The target was a PepSY domain-containing protein, possibly a single domain of it, and its partner was a 75-residue minibinder. All structures and binding outcomes described here came from computation, not from measurement.

Target sequence: MEELYKMIEDKIYASGYKGTISGEEIYDEICDEIEDKEEGSYIFMSKKEDDVIYEYKIDVMEEQFNLSYLDIKADGKTYHVDFDN

Starting binder: NSNVKITEIEKIVFAAEKQVGDTRLRVLAWEEDGDYYIAKIYFYEDGSDKFVFLRARYTKEEAFKLVEEIIEEFN

Predicted complex (target, then binder):
């Protein structure tokens, strides 16, 4: 659990983003967003504090999903984080 | 309060890892609110990775069995 959330956080920090993030919050938010979704590719946006916006691309399959990317949009910059490459 | 040091009992985590050729698979299972969840992380020779999450909730016994099955079937 903490290992997974830390892995997510470490990938985001490697993009150069320096803000506060929570791997657990990211995972939970994705799960909530896709709970009732059929198979397909989806893009979700989540507005955070201080006008920070997360944009997720999620590929949903019957029994699994994968996080394609996360874009963090802050201070006029976009930090692109690949989770499927 | 002065700082209850939490014994939030650390959640039970199952982990298994197997290398096949240039690809390493790590399978993680963890508990949240009484249910178990599974993720698969593939690591490739060029340093890239792929995160895949299973959508279902599992019991402890189911999660343990599935982690073993996923690792054994990886080839």

The site on the target included helical residues, among them E3, L4, M7, K11, E24, Y27 and D28, a strand carrying Q64 and F65, and nearby loops. The binder faced it with a β-sheet whose fourth strand paired with the target backbone. Each design was made from the best design so far, and its substitutions were carried forward only where stated.

## Design 1

The substitution E32->K changed a second-strand glutamate that hydrogen-bonded to target Y5 and lay near E24 and D28. The design was predicted to bind better, and K32 was kept. Lysine formed salt bridges with both acidic residues, probably turning repulsion into attraction.

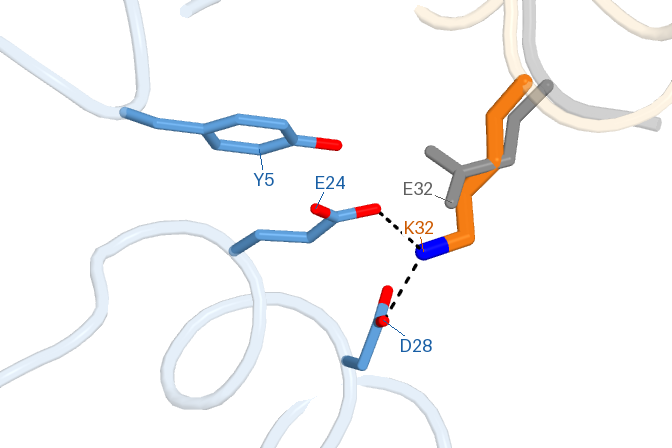
E32->K beside target Y5, E24 and D28, with the old side chain gray, the new one orange and target residues blue. Here and below, any dashes link polar atoms that lie close in one sampled model; the description keeps to bonds found in a majority of the models.

## Design 2

K40->F, S48->N and R55->M came together. K40 had hydrogen-bonded to target Q64, S48 to N85, and the loop residue R55 to the backbone of I34, K37 and M61. Predicted binding was far worse. No reliable arrangement of the complex emerged, so lost hydrogen bonds were only a possible cause.

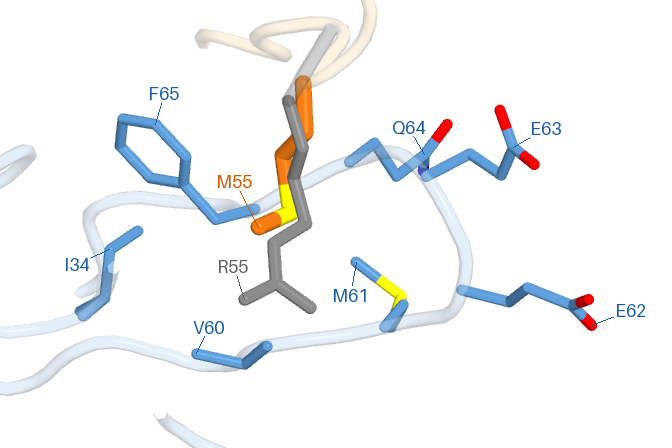
R55->M near target I34, M61 and E63.

## Design 3

F53->Y added a hydroxyl to a fourth-strand ring that lay against target L4, Y27 and F65. This was predicted to be strongly deleterious, and the binder could not be placed with confidence. The hydrophobic pocket may have offered the hydroxyl neither room nor a partner.

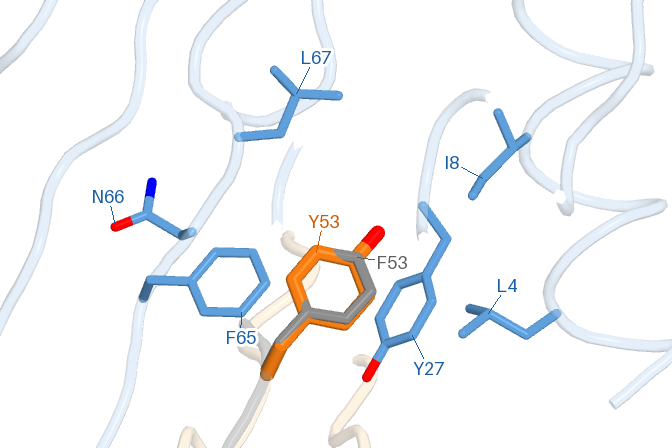
F53->Y among target L4, I8, Y27 and F65.

## Design 4

On the third strand, Y37->R replaced a tyrosine that only grazed target Y27. The variant was predicted to bind far better and became the best design so far. R37 hydrogen-bonded to Y27, and binder K32 now leaned against the same ring. The long, flexible arginine presumably reached a partner that tyrosine engaged poorly.

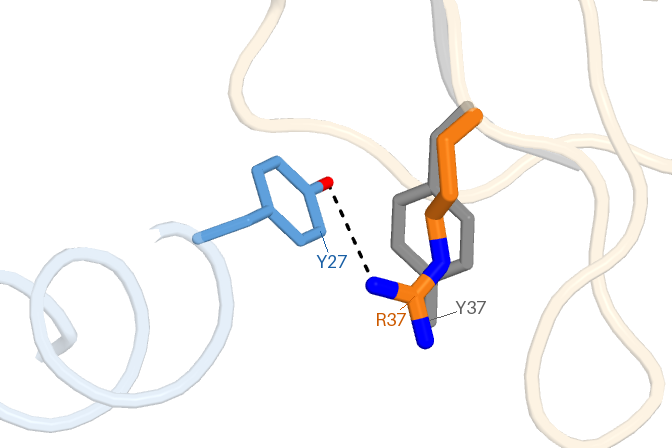
Y37->R beside target Y27.

## Design 5

This design combined F43->Y, F51->I and R57->I. F43 had touched target M7, F51 had covered L4, M7, K11 and F83, and R57 had no lasting contact. The set was predicted to be neutral and was not retained. Y43 still met M7, while I51 kept only L4 and M7. Gains elsewhere, including a salt bridge from binder K50 to target D84, may have compensated.

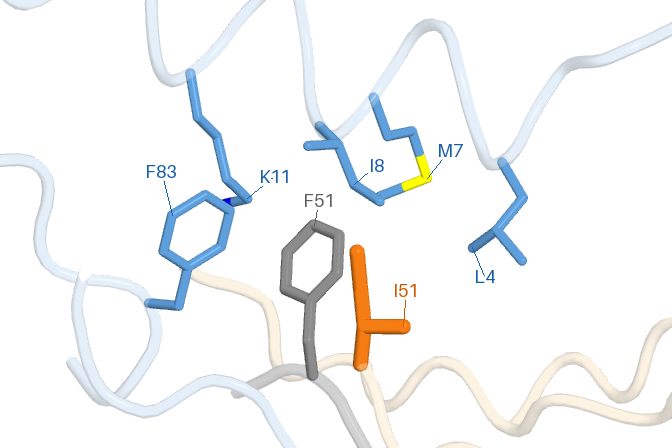
F51->I among target L4, M7, K11 and F83.

## Design 6

R26->L, K40->R and F43->Y altered residues that, respectively, formed a salt bridge with target E3, brushed Q64 and rested on M7. The design was predicted to bind worse. L26 reached M7 and R40 hydrogen-bonded to Q64, but Y43 scarcely met M7. The missing salt bridge and looser packing plausibly outweighed the gains.

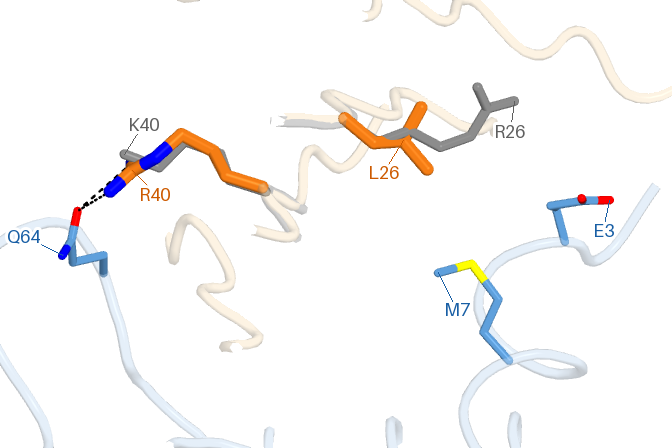
R26->L and K40->R with target E3, M7 and Q64.

## Design 7

L54->T changed a fourth-strand residue in marginal contact with target E63 and Q64. Predicted binding was essentially unchanged, and leucine stayed. Threonine also only skimmed the target, suggesting that this side chain contributed little directly.

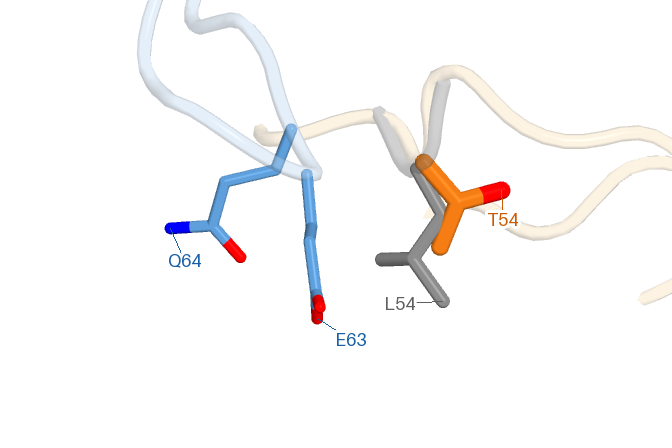
L54->T beside target E63 and Q64.

## Design 8

On the second strand, L28->M replaced a leucine lying against target E3 and L4. The substitution was predicted to be deleterious. Methionine kept both neighbors and added M7, so the contacts did not explain the result. Ordering a more flexible side chain may have carried a cost.

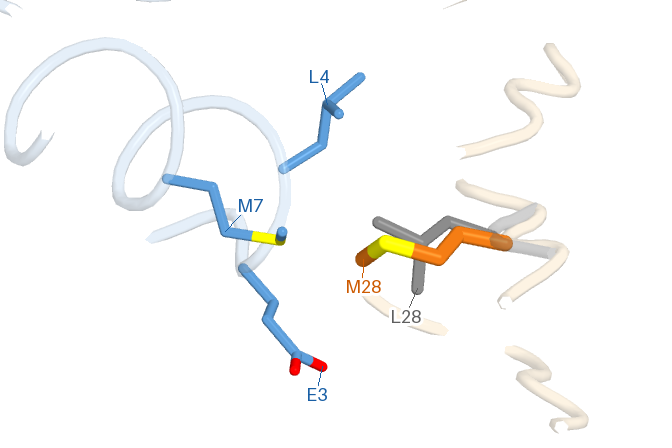
L28->M with target E3, L4 and M7.

## Design 9

W30->R was joined by R37->M and K40->Q. W30 had spanned target E2, L4, Y5 and Y27 with a hydrogen bond to Y5, R37 had bonded to Y27, and K40 had grazed Q64. The variant was predicted to bind much worse, and its position on the target was uncertain. Losing both the broad indole ring and the arginine's hydrogen bond was a likely reason.

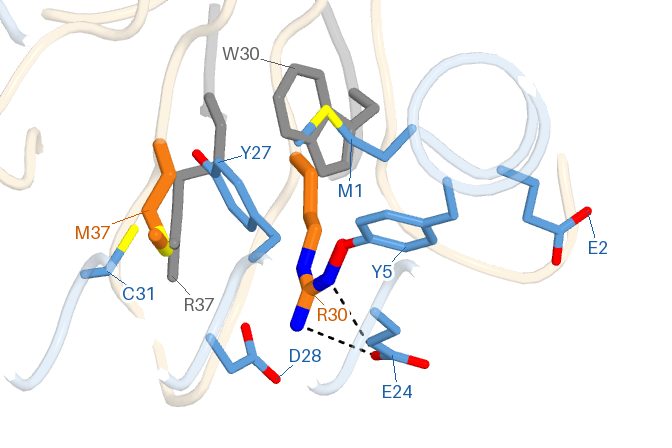
W30->R and R37->M near target E2, Y5 and Y27.

## Design 10

The substitutions were L28->I, K32->E and D49->E. L28 had contacted target E3 and L4, while K32 had formed salt bridges with E24 and D28, and D49 with target K11. Together they were predicted to be highly deleterious. I28 and E49 made only faint contacts, E32 faced like charges again, and binder R37 lost its bond to target Y27. Repulsion probably compounded the poorer fit.

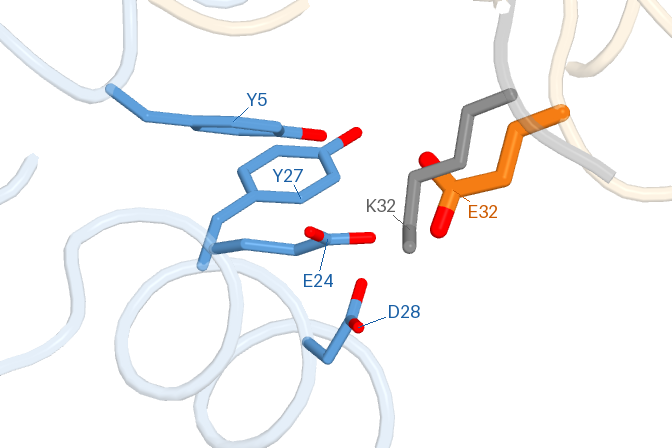
K32->E with target Y5, E24, Y27 and D28.

## Design 11

K32->D alone replaced the lysine that paired with target E24 and D28 and touched Y27. Binding was predicted to worsen. Aspartate put a negative charge beside the acidic pair, supporting an electrostatic reading of this position.

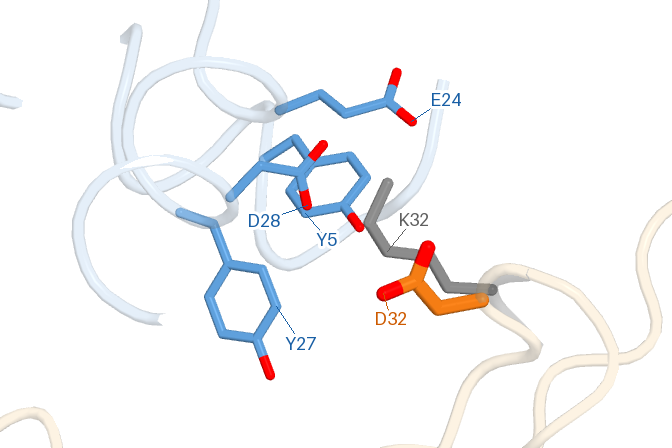
K32->D near target E24, Y27 and D28.

## Design 12

A39->L and F51->L changed residues in contact with target L4, the latter also with M7, K11 and F83, while R55->T replaced the arginine bonded to the backbone of I34, K37 and M61. The design was predicted to bind far worse. L39 still met L4, but L51 touched the target only lightly, and T55 bonded only to E63. Short reach at position 55 and poorer packing could both have contributed.

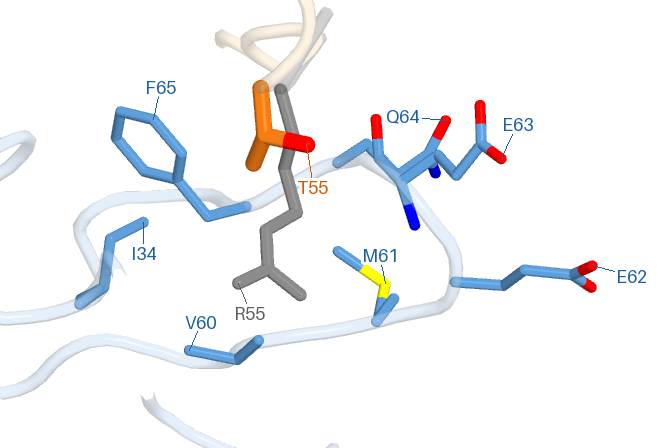
R55->T near target I34, M61, E63 and F65.

## Design 13

W30->Y, F53->V and R55->Q replaced two aromatic residues that both lay on target L4 and Y27, along with the backbone-binding arginine. Predicted binding fell sharply, and the binder shifted. Y30 and V53 kept Y27 but lost L4, and Q55 held I34 and K37 but not M61. Binder K32 also parted from target E24. The smaller side chains apparently could not maintain the original fit.

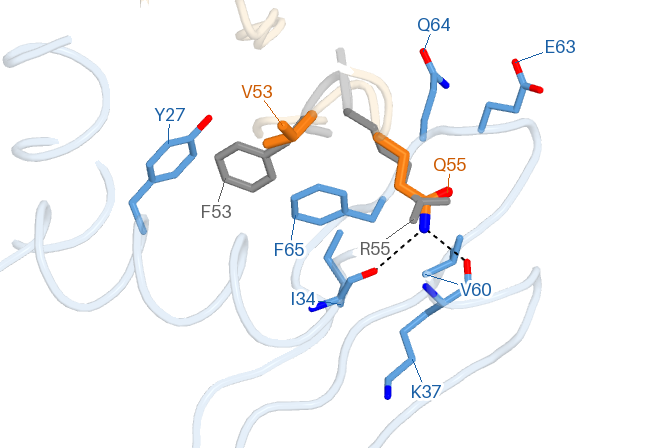
R55->Q and F53->V with target Y27, I34, K37 and F65.

## Design 14

I41->F enlarged a third-strand residue that touched target M7. It was predicted to be strongly deleterious. F41 reached L4 as well as M7, but binder L28, W30 and A39 lost contact with target E3, E2 and L4, respectively. The ring probably wedged its neighbors away from the helix.

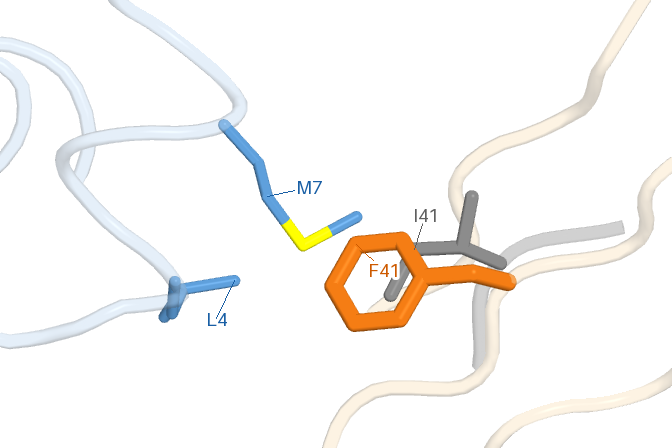
I41->F beside target L4 and M7.

## Design 15

F51->I, at the position covering target L4, M7, K11 and F83, was combined with L66->K and V67->M, at helix positions with no persistent target contact. The design was predicted to bind better, and all three were carried forward. I51 kept L4 and M7, K66 formed a salt bridge with target E63, and M67 stayed off the interface. Binder V13, L28 and W30 gathered around target M1, although the latter two lost other packing. The salt bridge was a plausible source of the gain, but no variant isolated it.

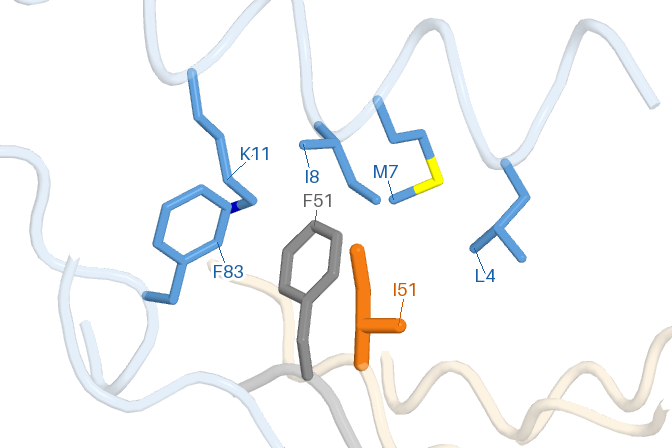
F51->I with target L4, M7, K11 and F83.

## Design 16

R55->M was now made alone, replacing the arginine that bonded to the backbone of target I34, K37 and M61. The variant was predicted to bind worse. Methionine lay against I34, V60 and E63 through F65 and preserved the main-chain pairing with E63. Its side chain could not donate hydrogen bonds, however, and packing seemed an inadequate replacement.

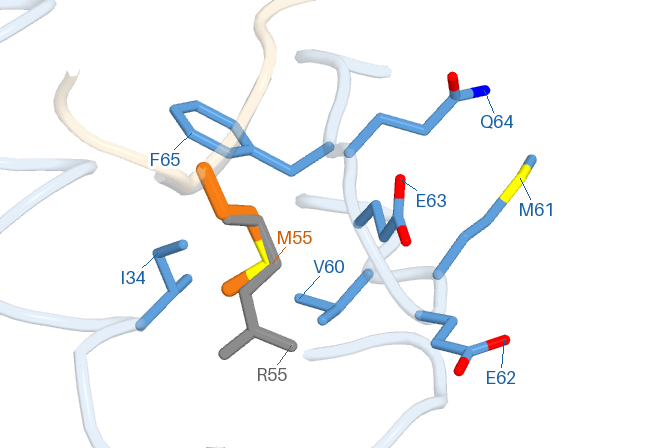
R55->M among target I34, V60, M61 and E63.

## Design 17

D35->S changed a third-strand residue with no stable target contact. It was predicted to be neutral and was left behind. Serine likewise found no partner, consistent with a position outside the interface.

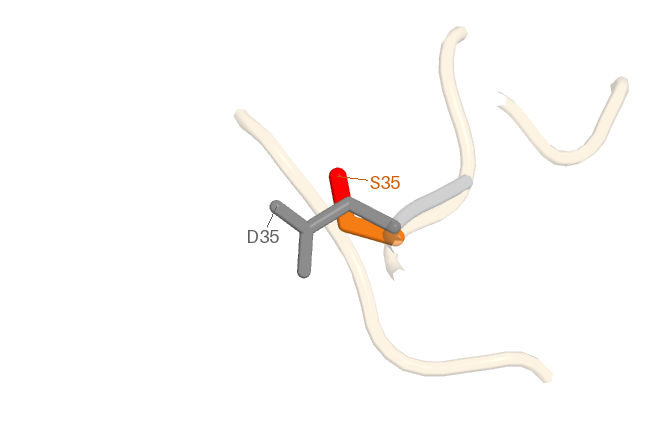
D35->S, with no target residue close enough to be drawn.

## Design 18

L54->G removed a side chain at a position that skimmed target E63, Q64 and F65. The design was predicted to bind far worse. Those light contacts persisted, but binder L28 lost target E3, W30 its hydrogen bond to Y5, and R55 its packing against F65. Since threonine had been tolerated, glycine probably acted by loosening the strand, a structure it supports poorly.

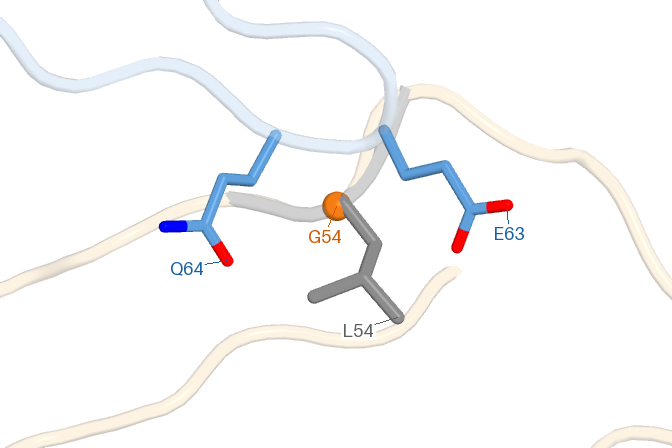
L54->G beside target E63 and Q64.

## Design 19

K32->N put a neutral amide in place of the lysine engaging target E24, D28 and Y27. The change was predicted to be deleterious. N32 held no lasting contact, and binder R37 lost its bond to Y27. Lysine thus appeared to offer attraction and reach, beyond relief from repulsion.

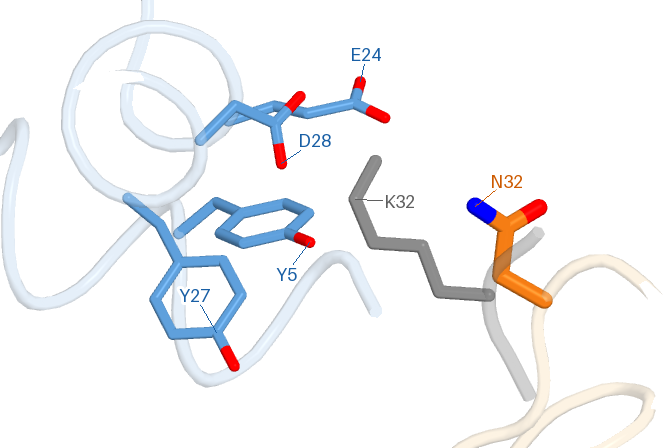
K32->N near target E24, Y27 and D28.

## The binder and its site

The best design overall was design 15, which carried E32->K, Y37->R, F51->I, L66->K and V67->M and was predicted to bind far better than the start.

Its sequence: NSNVKITEIEKIVFAAEKQVGDTRLRVLAWEKDGDYRIAKIYFYEDGSDKIVFLRARYTKEEAFKKMEEIIEEFN

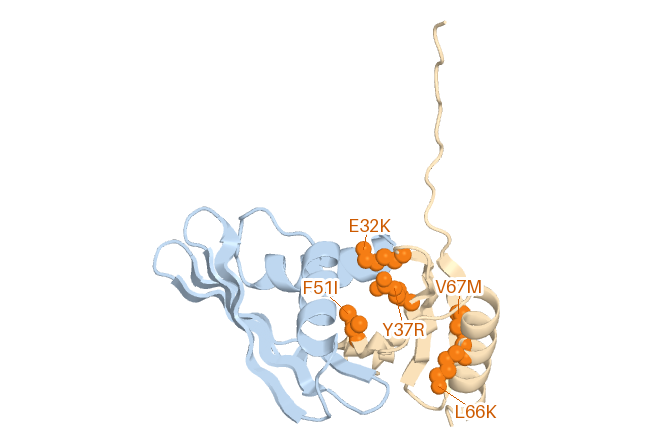
The whole final complex, with the target pale blue, the binder pale orange and side chains that differ from the start as orange spheres.

The predictions favored a closely fitted hydrophobic center, with binder W30 and F53 against target L4 and Y27, and L28, A39, I41, F43 and I51 along the stretch from target M1 to M7. They disfavored a hydroxyl on F53, phenylalanine at position 41 and methionine at 28, even though the last two reached additional target residues. The fourth strand, paired with the target backbone, accepted leucine or threonine at position 54 but not glycine.

Around that center, the predictions favored long, positively charged binder side chains: lysine at 32 for target E24 and D28, arginine at 37 for Y27, and arginine at 55 for the backbone of I34, K37 and M61. Salt bridges from binder R26 to target E3 and from binder K66 to target E63 fitted this pattern, though their support came only from combined substitutions. Acidic or short neutral residues at 32, and a side chain unable to donate hydrogen bonds at 55, were predicted to weaken binding.